# Nanobody mutations against a PepSY-like domain-containing protein

The target was a PepSY-like domain-containing protein from *Mesonia*.

Target sequence: MKILKIALLFFFGSITVYAQDLKMDEVPAKVVSTFEKEFLKANDVAWEKDKNNYKVAFKRNQMDYEVWYSSTEKEVKREVELLKSQLPKAVTKTLNKKYAAYKTGDAKMIKRASKKTLYRVEIEKENLEKIITFDENGSVLGVRTNR

Starting nanobody, numbered sequentially: QVQLVESGGGLVQAGGSLRLSCAASGRTLNVFVMGWFRQAQGKEREFVATIFLDNGKTYYTNSVKGRFTISRDDATNTVYLQMNSLKPEDTAIYYCAASDDPDPDEVYRPDFYQYWGQGTQVTVSS

Predicted complex (target, then binder):
Amino acid sequence: MKILKIALLFFFGSITVYAQDLKMDEVPAKVVSTFEKEFLKANDVAWEKDKNNYKVAFKRNQMDYEVWYSSTEKEVKREVELLKSQLPKAVTKTLNKKYAAYKTGDAKMIKRASKKTLYRVEIEKENLEKIITFDENGSVLGVRTNR
Amino acid sequence: QVQLVESGGGLVQAGGSLRLSCAASGRTLNVFVMGWFRQAQGKEREFVATIFLDNGKTYYTNSVKGRFTISRDDATNTVYLQMNSLKPEDTAIYYCAASDDPDPDEVYRPDFYQYWGQGTQVTVSS
Repeated sequence: MKILKIALLFFFGSITVYAQDLKMDEVPAKVVSTFEKEFLKANDVAWEKDKNNYKVAFKRNQMDYEVWYSSTEKEVKREVELLKSQLPKAVTKTLNKKYAAYKTGDAKMIKRASKKTLYRVEIEKENLEKIITFDENGSVLGVRTNR
Repeated sequence: QVQLVESGGGLVQAGGSLRLSCAASGRTLNVFVMGWFRQAQGKEREFVATIFLDNGKTYYTNSVKGRFTISRDDATNTVYLQMNSLKPEDTAIYYCAASDDPDPDEVYRPDFYQYWGQGTQVTVSS
């Protein structure tokens, strides 16, 4: 995480953090109903307004989810934290071949409406940190490195 | 989670130059693409230029090719737009945008970008 220094926001030297947590009644009832029908037994449910979408963060089956709904109740994106063992085998193969010296940290699946599924994996070696984005076939789509 | 702050806008004579800057802060390792859009009075926001932060590949709208150059400074998480040979039709609010999606086929679309700056005015006088 490379946080740029707090600059000018609100003149008080604090980081501008505008998390807009929503109470349940501030979310359209149809969006809440769609979420509840799809994710039975969700825990630690928290809603945020994210521009034109409603984001819900929750835990289910010991996994961390974030799901974005449009105001018309369509799911536009979901992110699911994954264990390394839950990555597609093709992704793990690429990690073992090209990044063998790195430890695998957090991994997630990113599913977007009408787009291919992405897998984003944090890896690290000593002070080097990389974030790699893969498709489901193990192809590397992008790499970001922090020194 | 990612904040973008533009600077460098202003008033300039036709034929002149400006350099816009966009500083990114927050979870910047999640950003793969940064770019610039502009919106003239009464018009839709339109793509100007974008740069991929992992490989430096750039894309430009046709009307700015040869006049505008997008570049980056990885040490400061800053992207620049050097605008040369400015014309009155370049007058607009310029917005910095960033995306966590590495797909190059969609960089021209505003809905590809999750993070936006507040905009900086560029005015080119004749």

Nothing was measured; all structures and effects on binding were computed predictions.

## Trial 1: Gly26Ala

Binder Gly26, in CDR1, had no persistent contact with the target. With Gly26Ala, the complex was predicted to be less stable than that of the starting design, which remained the running best. The variant could not be placed reliably. Contacts did not explain the loss, although the loop may need glycine's backbone freedom.

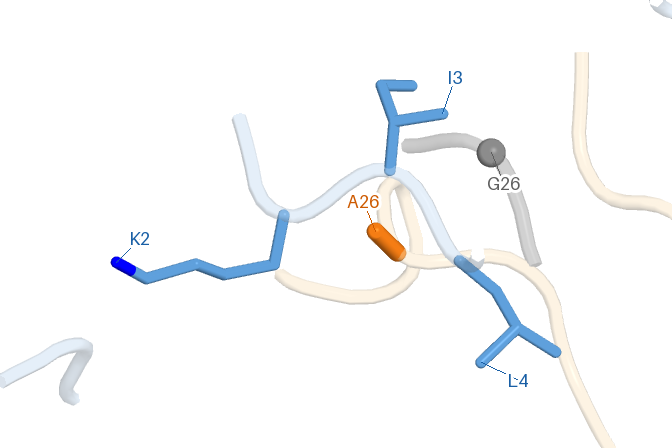
Gly26Ala overlaid on the earlier pose near target Lys2, Ile3 and Leu4, with the old side chain gray, the new one orange and target residues blue. The close-ups each come from a single predicted structure, whose polar contacts are dashed; a bond that most other predictions lack is treated as absent in the text.

## Trial 2: Leu53Ser

Leu53, in CDR2, rested against target Arg144. The Leu53Ser variant was predicted to be a weaker binder than the running best and was dropped. No dependable binding mode emerged. Serine was probably too short and polar to cover the aliphatic stem of the arginine.

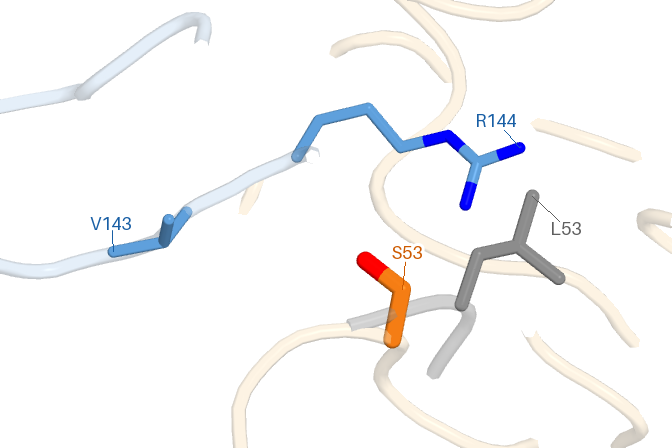
Leu53Ser with target Val143 and Arg144.

## Trial 3: Leu29Phe + Phe32Arg

In CDR1, Leu29 nestled among target Glu129, Ile131, Arg144, Thr145 and Asn146, while Phe32 lay against target Gly142, Val143 and Arg144. The prediction for Leu29Phe + Phe32Arg was likely worse binding, and the pair was discarded. The variant's placement was uncertain. Crowding at position 29 or a positive charge beside target Arg144 could have been responsible.

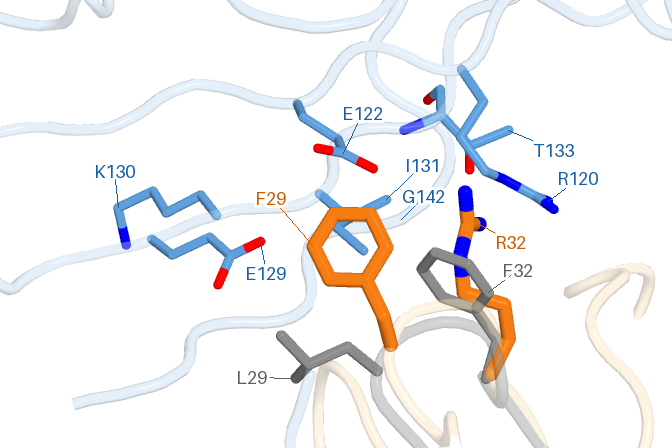
Leu29Phe + Phe32Arg overlaid on the earlier pose, with target residues including Glu129, Ile131 and Gly142.

## Trial 4: Leu29Asp

Binder Leu29, the neighbor of target Glu129, Ile131 and Arg144 to Asn146, was next mutated alone. Modeling suggested that, upon Leu29Asp, the binder lost affinity, so leucine stayed. No well-defined complex formed in the model. Aspartate presumably gave up nonpolar contact with target Ile131 and brought a like charge near Glu129.

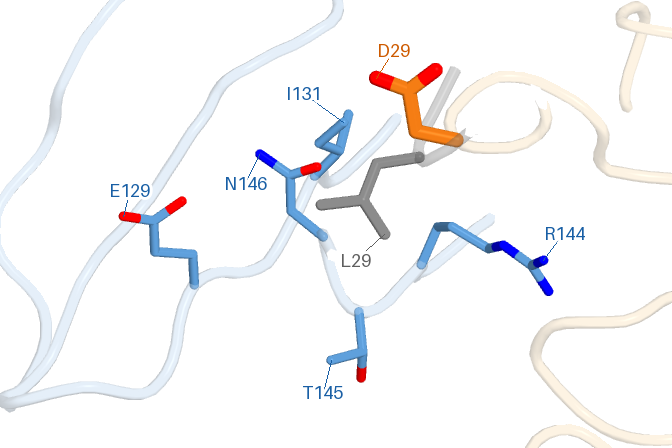
Leu29Asp with target Glu129, Ile131, Arg144, Thr145 and Asn146.

## Trial 5: Arg27Asn + Thr28Ile

In CDR1, Arg27 grazed target Ile3, and Thr28 brushed target Arg144. The binder bearing Arg27Asn + Thr28Ile was predicted to engage the target about as tightly as the running best, and was not adopted. Asn27 made no lasting contact, and Ile28 formed a backbone hydrogen bond to target Arg144. Binder Glu106 lost its salt bridge to target Lys115, perhaps offsetting that gain.

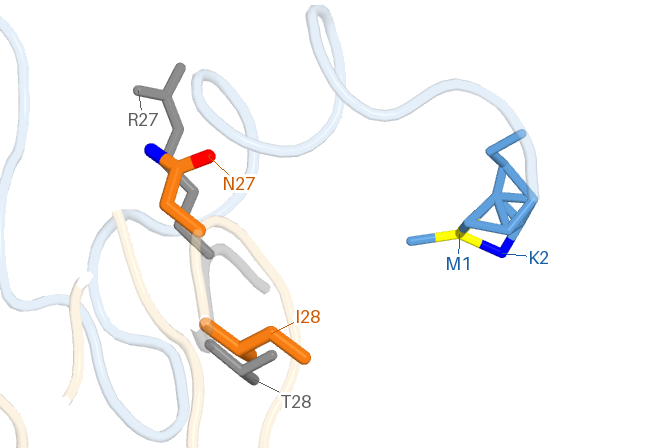
Arg27Asn + Thr28Ile with target Met1 and Lys2.

## Trial 6: Asp101Tyr

Asp101, in CDR3, formed salt bridges with target Arg112 and Lys115. Computed binding of the Asp101Tyr variant was far stronger than that of the running best, which it replaced.

In a shifted pose, Tyr101 hydrogen-bonded to target Lys77 and lay against Ile110 and Arg112. Binder Asp103 took over the salt bridge to Arg112, while binder Phe32 and Glu106 gained packing against target Ile131 and Lys115, respectively. Tyrosine probably suited this strand surface because its ring covered nonpolar atoms while its hydroxyl could reach a polar partner.

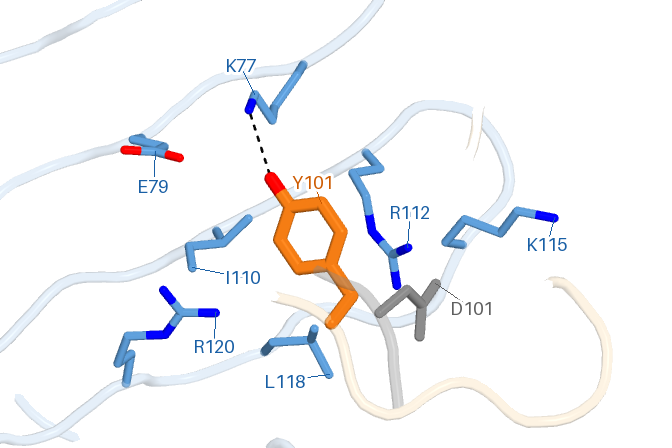
Asp101Tyr with target residues including Lys77, Ile110, Arg112 and Lys115.

## Trial 7: Leu53Phe

Leu53Phe enlarged the CDR2 side chain that touched target Arg144. The resulting complex was expected to be less stable than that of the running best, and the mutation was dropped. Phe53 still met Arg144, but the pose moved. Binder Asn77 gained a hydrogen bond to that arginine, binder Arg109 approached the like-charged target Lys115, and binder Asp100 lost its salt bridge to target Arg120. The ring may have forced a less favorable fit.

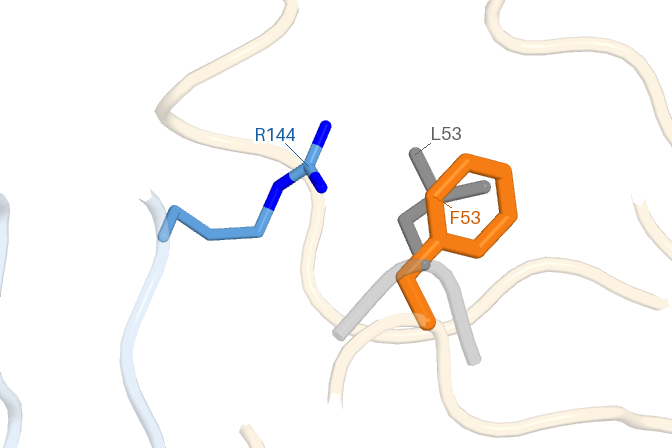
Leu53Phe with target Arg144.

## Trial 8: Val31Ile

Val31, in CDR1, made a backbone hydrogen bond to target Arg144. The Val31Ile variant was essentially no different from the running best in predicted binding and was set aside. Ile31 kept the bond, as would be expected of a main-chain contact. Binder Asp100 again lost its salt bridge to target Arg120, suggesting that this bridge mattered little.

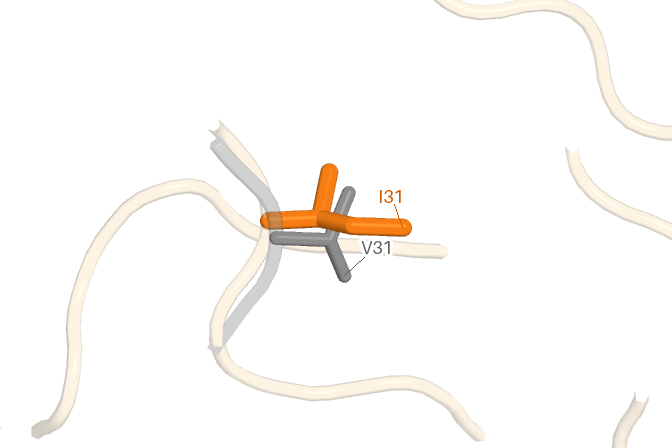
Val31Ile, with no target residue near enough to draw.

## Trial 9: Tyr115Phe

Binder Tyr115, in CDR3, had no regular partner on the target. For Tyr115Phe, the model pointed to likely worse binding, so tyrosine was retained. Phe115 also lacked a partner, yet the pose changed. Binder Tyr101 lost its hydrogen bond to target Lys77 and met target Leu118, while binder Asp54 met target Val143. The removed hydroxyl may have supported the loop's shape.

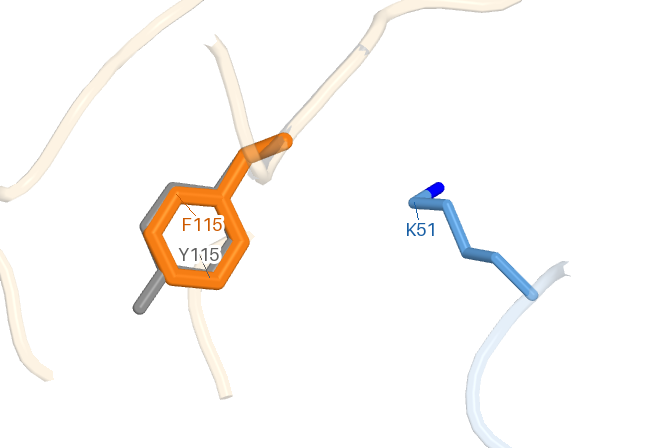
Tyr115Phe near target Lys51, with the earlier binder overlaid on the new pose.

## Trial 10: Val31Ile + Phe52Arg

Binder Val31 had its backbone bond to target Arg144, whereas Phe52, in CDR2, made no sustained contact. Modeling suggested that, upon Val31Ile + Phe52Arg, the binder gained affinity, and both mutations were carried forward.

Ile31 kept its bond, and Arg52 hydrogen-bonded to the backbone of target Leu141. The pose shifted, costing binder Asp100 its salt bridge to target Arg120 and binder Glu106 its packing against target Lys115. Because Val31Ile alone had been neutral, the gain probably came from arginine's long reach to the target strand.

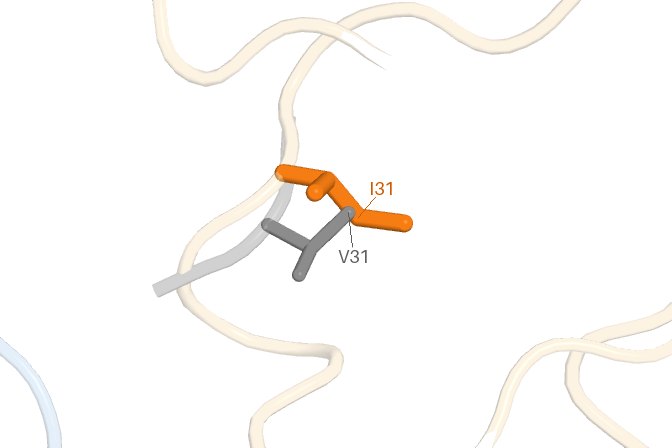
Val31Ile, with no target residue within drawing range.

## Trial 11: Leu29Val

Binder Leu29 still touched target Glu129, Ile131 and Arg144 to Asn146. The binder bearing Leu29Val was predicted to engage the target less tightly than the running best and was discarded. Val29 no longer reached target Glu129 or Thr145, and binder Phe32 lost contact with target Ile131. The shorter side chain apparently underfilled the site.

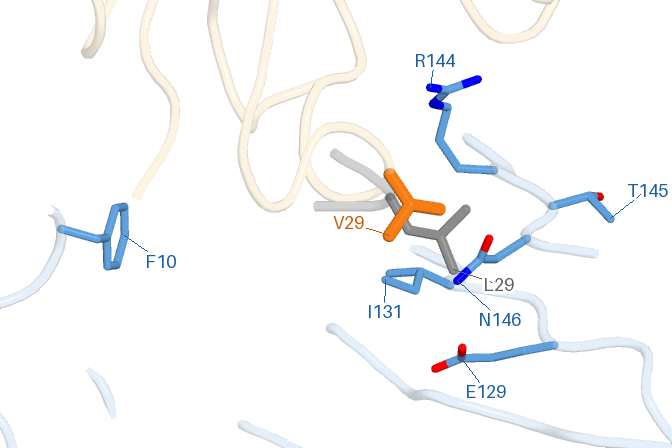
Leu29Val with target residues including Glu129, Ile131, Arg144 and Thr145.

## Trial 12: Arg27Gln + Leu53Lys

Binder Arg27 had no stable contact at this stage, and Leu53 leaned on target Arg144. Predicted binding of the Arg27Gln + Leu53Lys variant was far weaker than that of the running best, and neither mutation was kept. The model found no convincing arrangement. Repulsion between Lys53 and target Arg144 was plausible, given the earlier sensitivity of position 53, but neither mutation was tried alone.

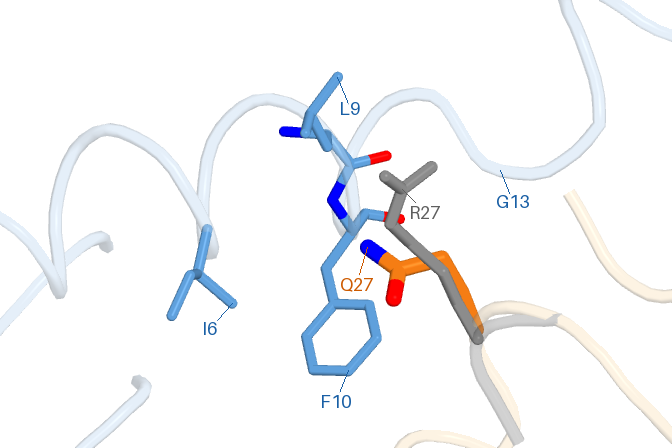
Arg27Gln overlaid on the earlier pose, with target Ile6, Leu9, Phe10 and Gly13.

## Trial 13: Tyr101Asn + Glu106Pro

In CDR3, Tyr101 engaged target Lys77, Ile110 and Arg112, and Glu106 formed a salt bridge with target Lys115. With Tyr101Asn + Glu106Pro, the complex was predicted to be far less stable, and the running best stood. The binding mode was unresolved. Losing the ring could have contributed, as could proline's removal of a charge and constraint on the loop.

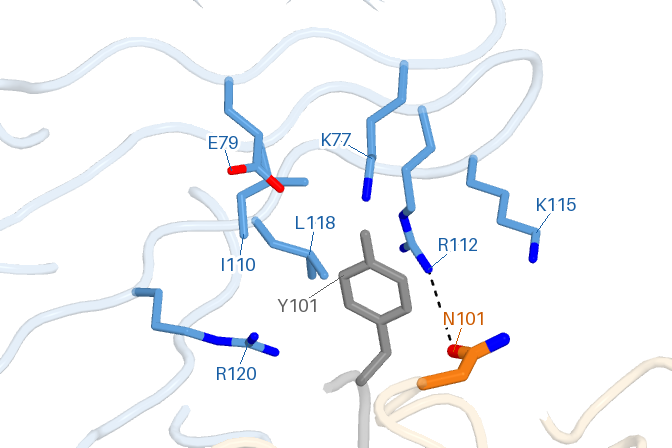
Tyr101Asn with target residues including Lys77, Glu79, Ile110 and Arg112.

## Trial 14: Asn30Ser

Asn30, in CDR1, made a backbone hydrogen bond to target Arg120. The Asn30Ser variant was predicted to bind about as well as the running best and was not taken up. Ser30 only skimmed target Arg120 and Ile131, so the bond seemed dispensable.

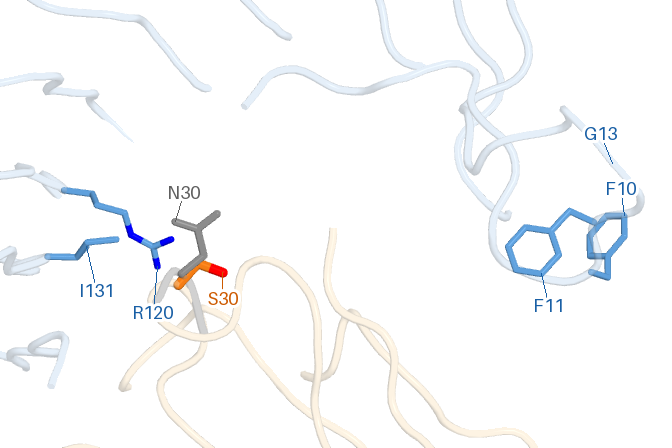
Asn30Ser with target residues including Arg120 and Ile131.

## Trial 15: Pro102Leu

Pro102, in CDR3, sat against target Thr133 and Leu141. The prediction for Pro102Leu was likely better binding, and it became the running best. Leu102 kept the same partners in a shifted pose, while binder Glu106 and Phe112 gained packing against target Lys115 and Arg112, respectively. Leucine may have covered the patch more fully, or removing proline may have let the loop settle.

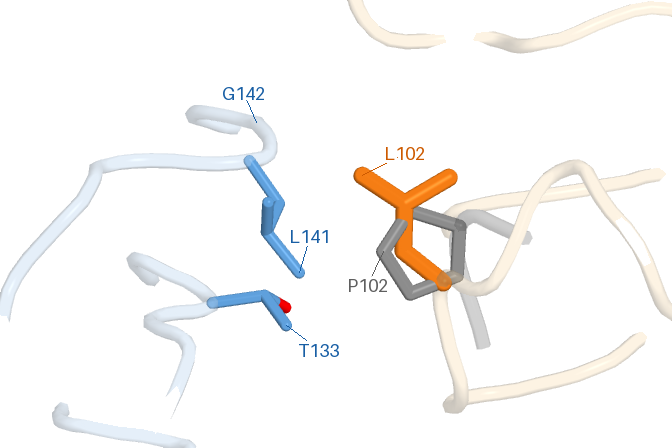
Pro102Leu with target Thr133, Leu141 and Gly142.

## Final design and target preferences

The best design carried Val31Ile + Phe52Arg + Asp101Tyr + Pro102Leu. It was predicted to bind far better than the start, with a confidently modeled interface.

Final sequence: QVQLVESGGGLVQAGGSLRLSCAASGRTLNIFVMGWFRQAQGKEREFVATIRLDNGKTYYTNSVKGRFTISRDDATNTVYLQMNSLKPEDTAIYYCAASDYLDPDEVYRPDFYQYWGQGTQVTVSS

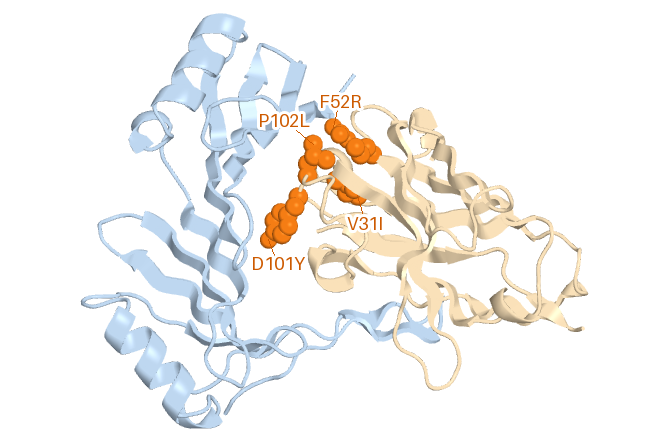
The final complex, with the target pale blue, the binder pale orange and side chains differing from the start as orange spheres.

The predictions favored nonpolar side chains fitted against the target's strands: binder Leu29 and Phe32 around target Ile131 and Arg144, Leu53 against that arginine, and Leu102 over target Thr133 and Leu141. The largest gain came from tyrosine at binder position 101, which in the final model covered target Ile110 and Arg112 and hydrogen-bonded to Lys77 and Glu79.

Polar contacts completed the interface. Binder Arg52 reached the backbone of target Leu141, and CDR1 made backbone bonds to target Arg120 and Arg144. Binder Asp103 and Glu106 paired with target Arg112 and Lys115, and binder Arg27 with target Glu122 and Glu129, although no trial isolated these bridges.

Binder positions 30 and 31 tolerated conservative changes. The predictions disfavored a shorter or acidic residue at 29, a small polar or aromatic one at 53, and even the subtle mutations tried at Gly26 and Tyr115, outside the direct contacts.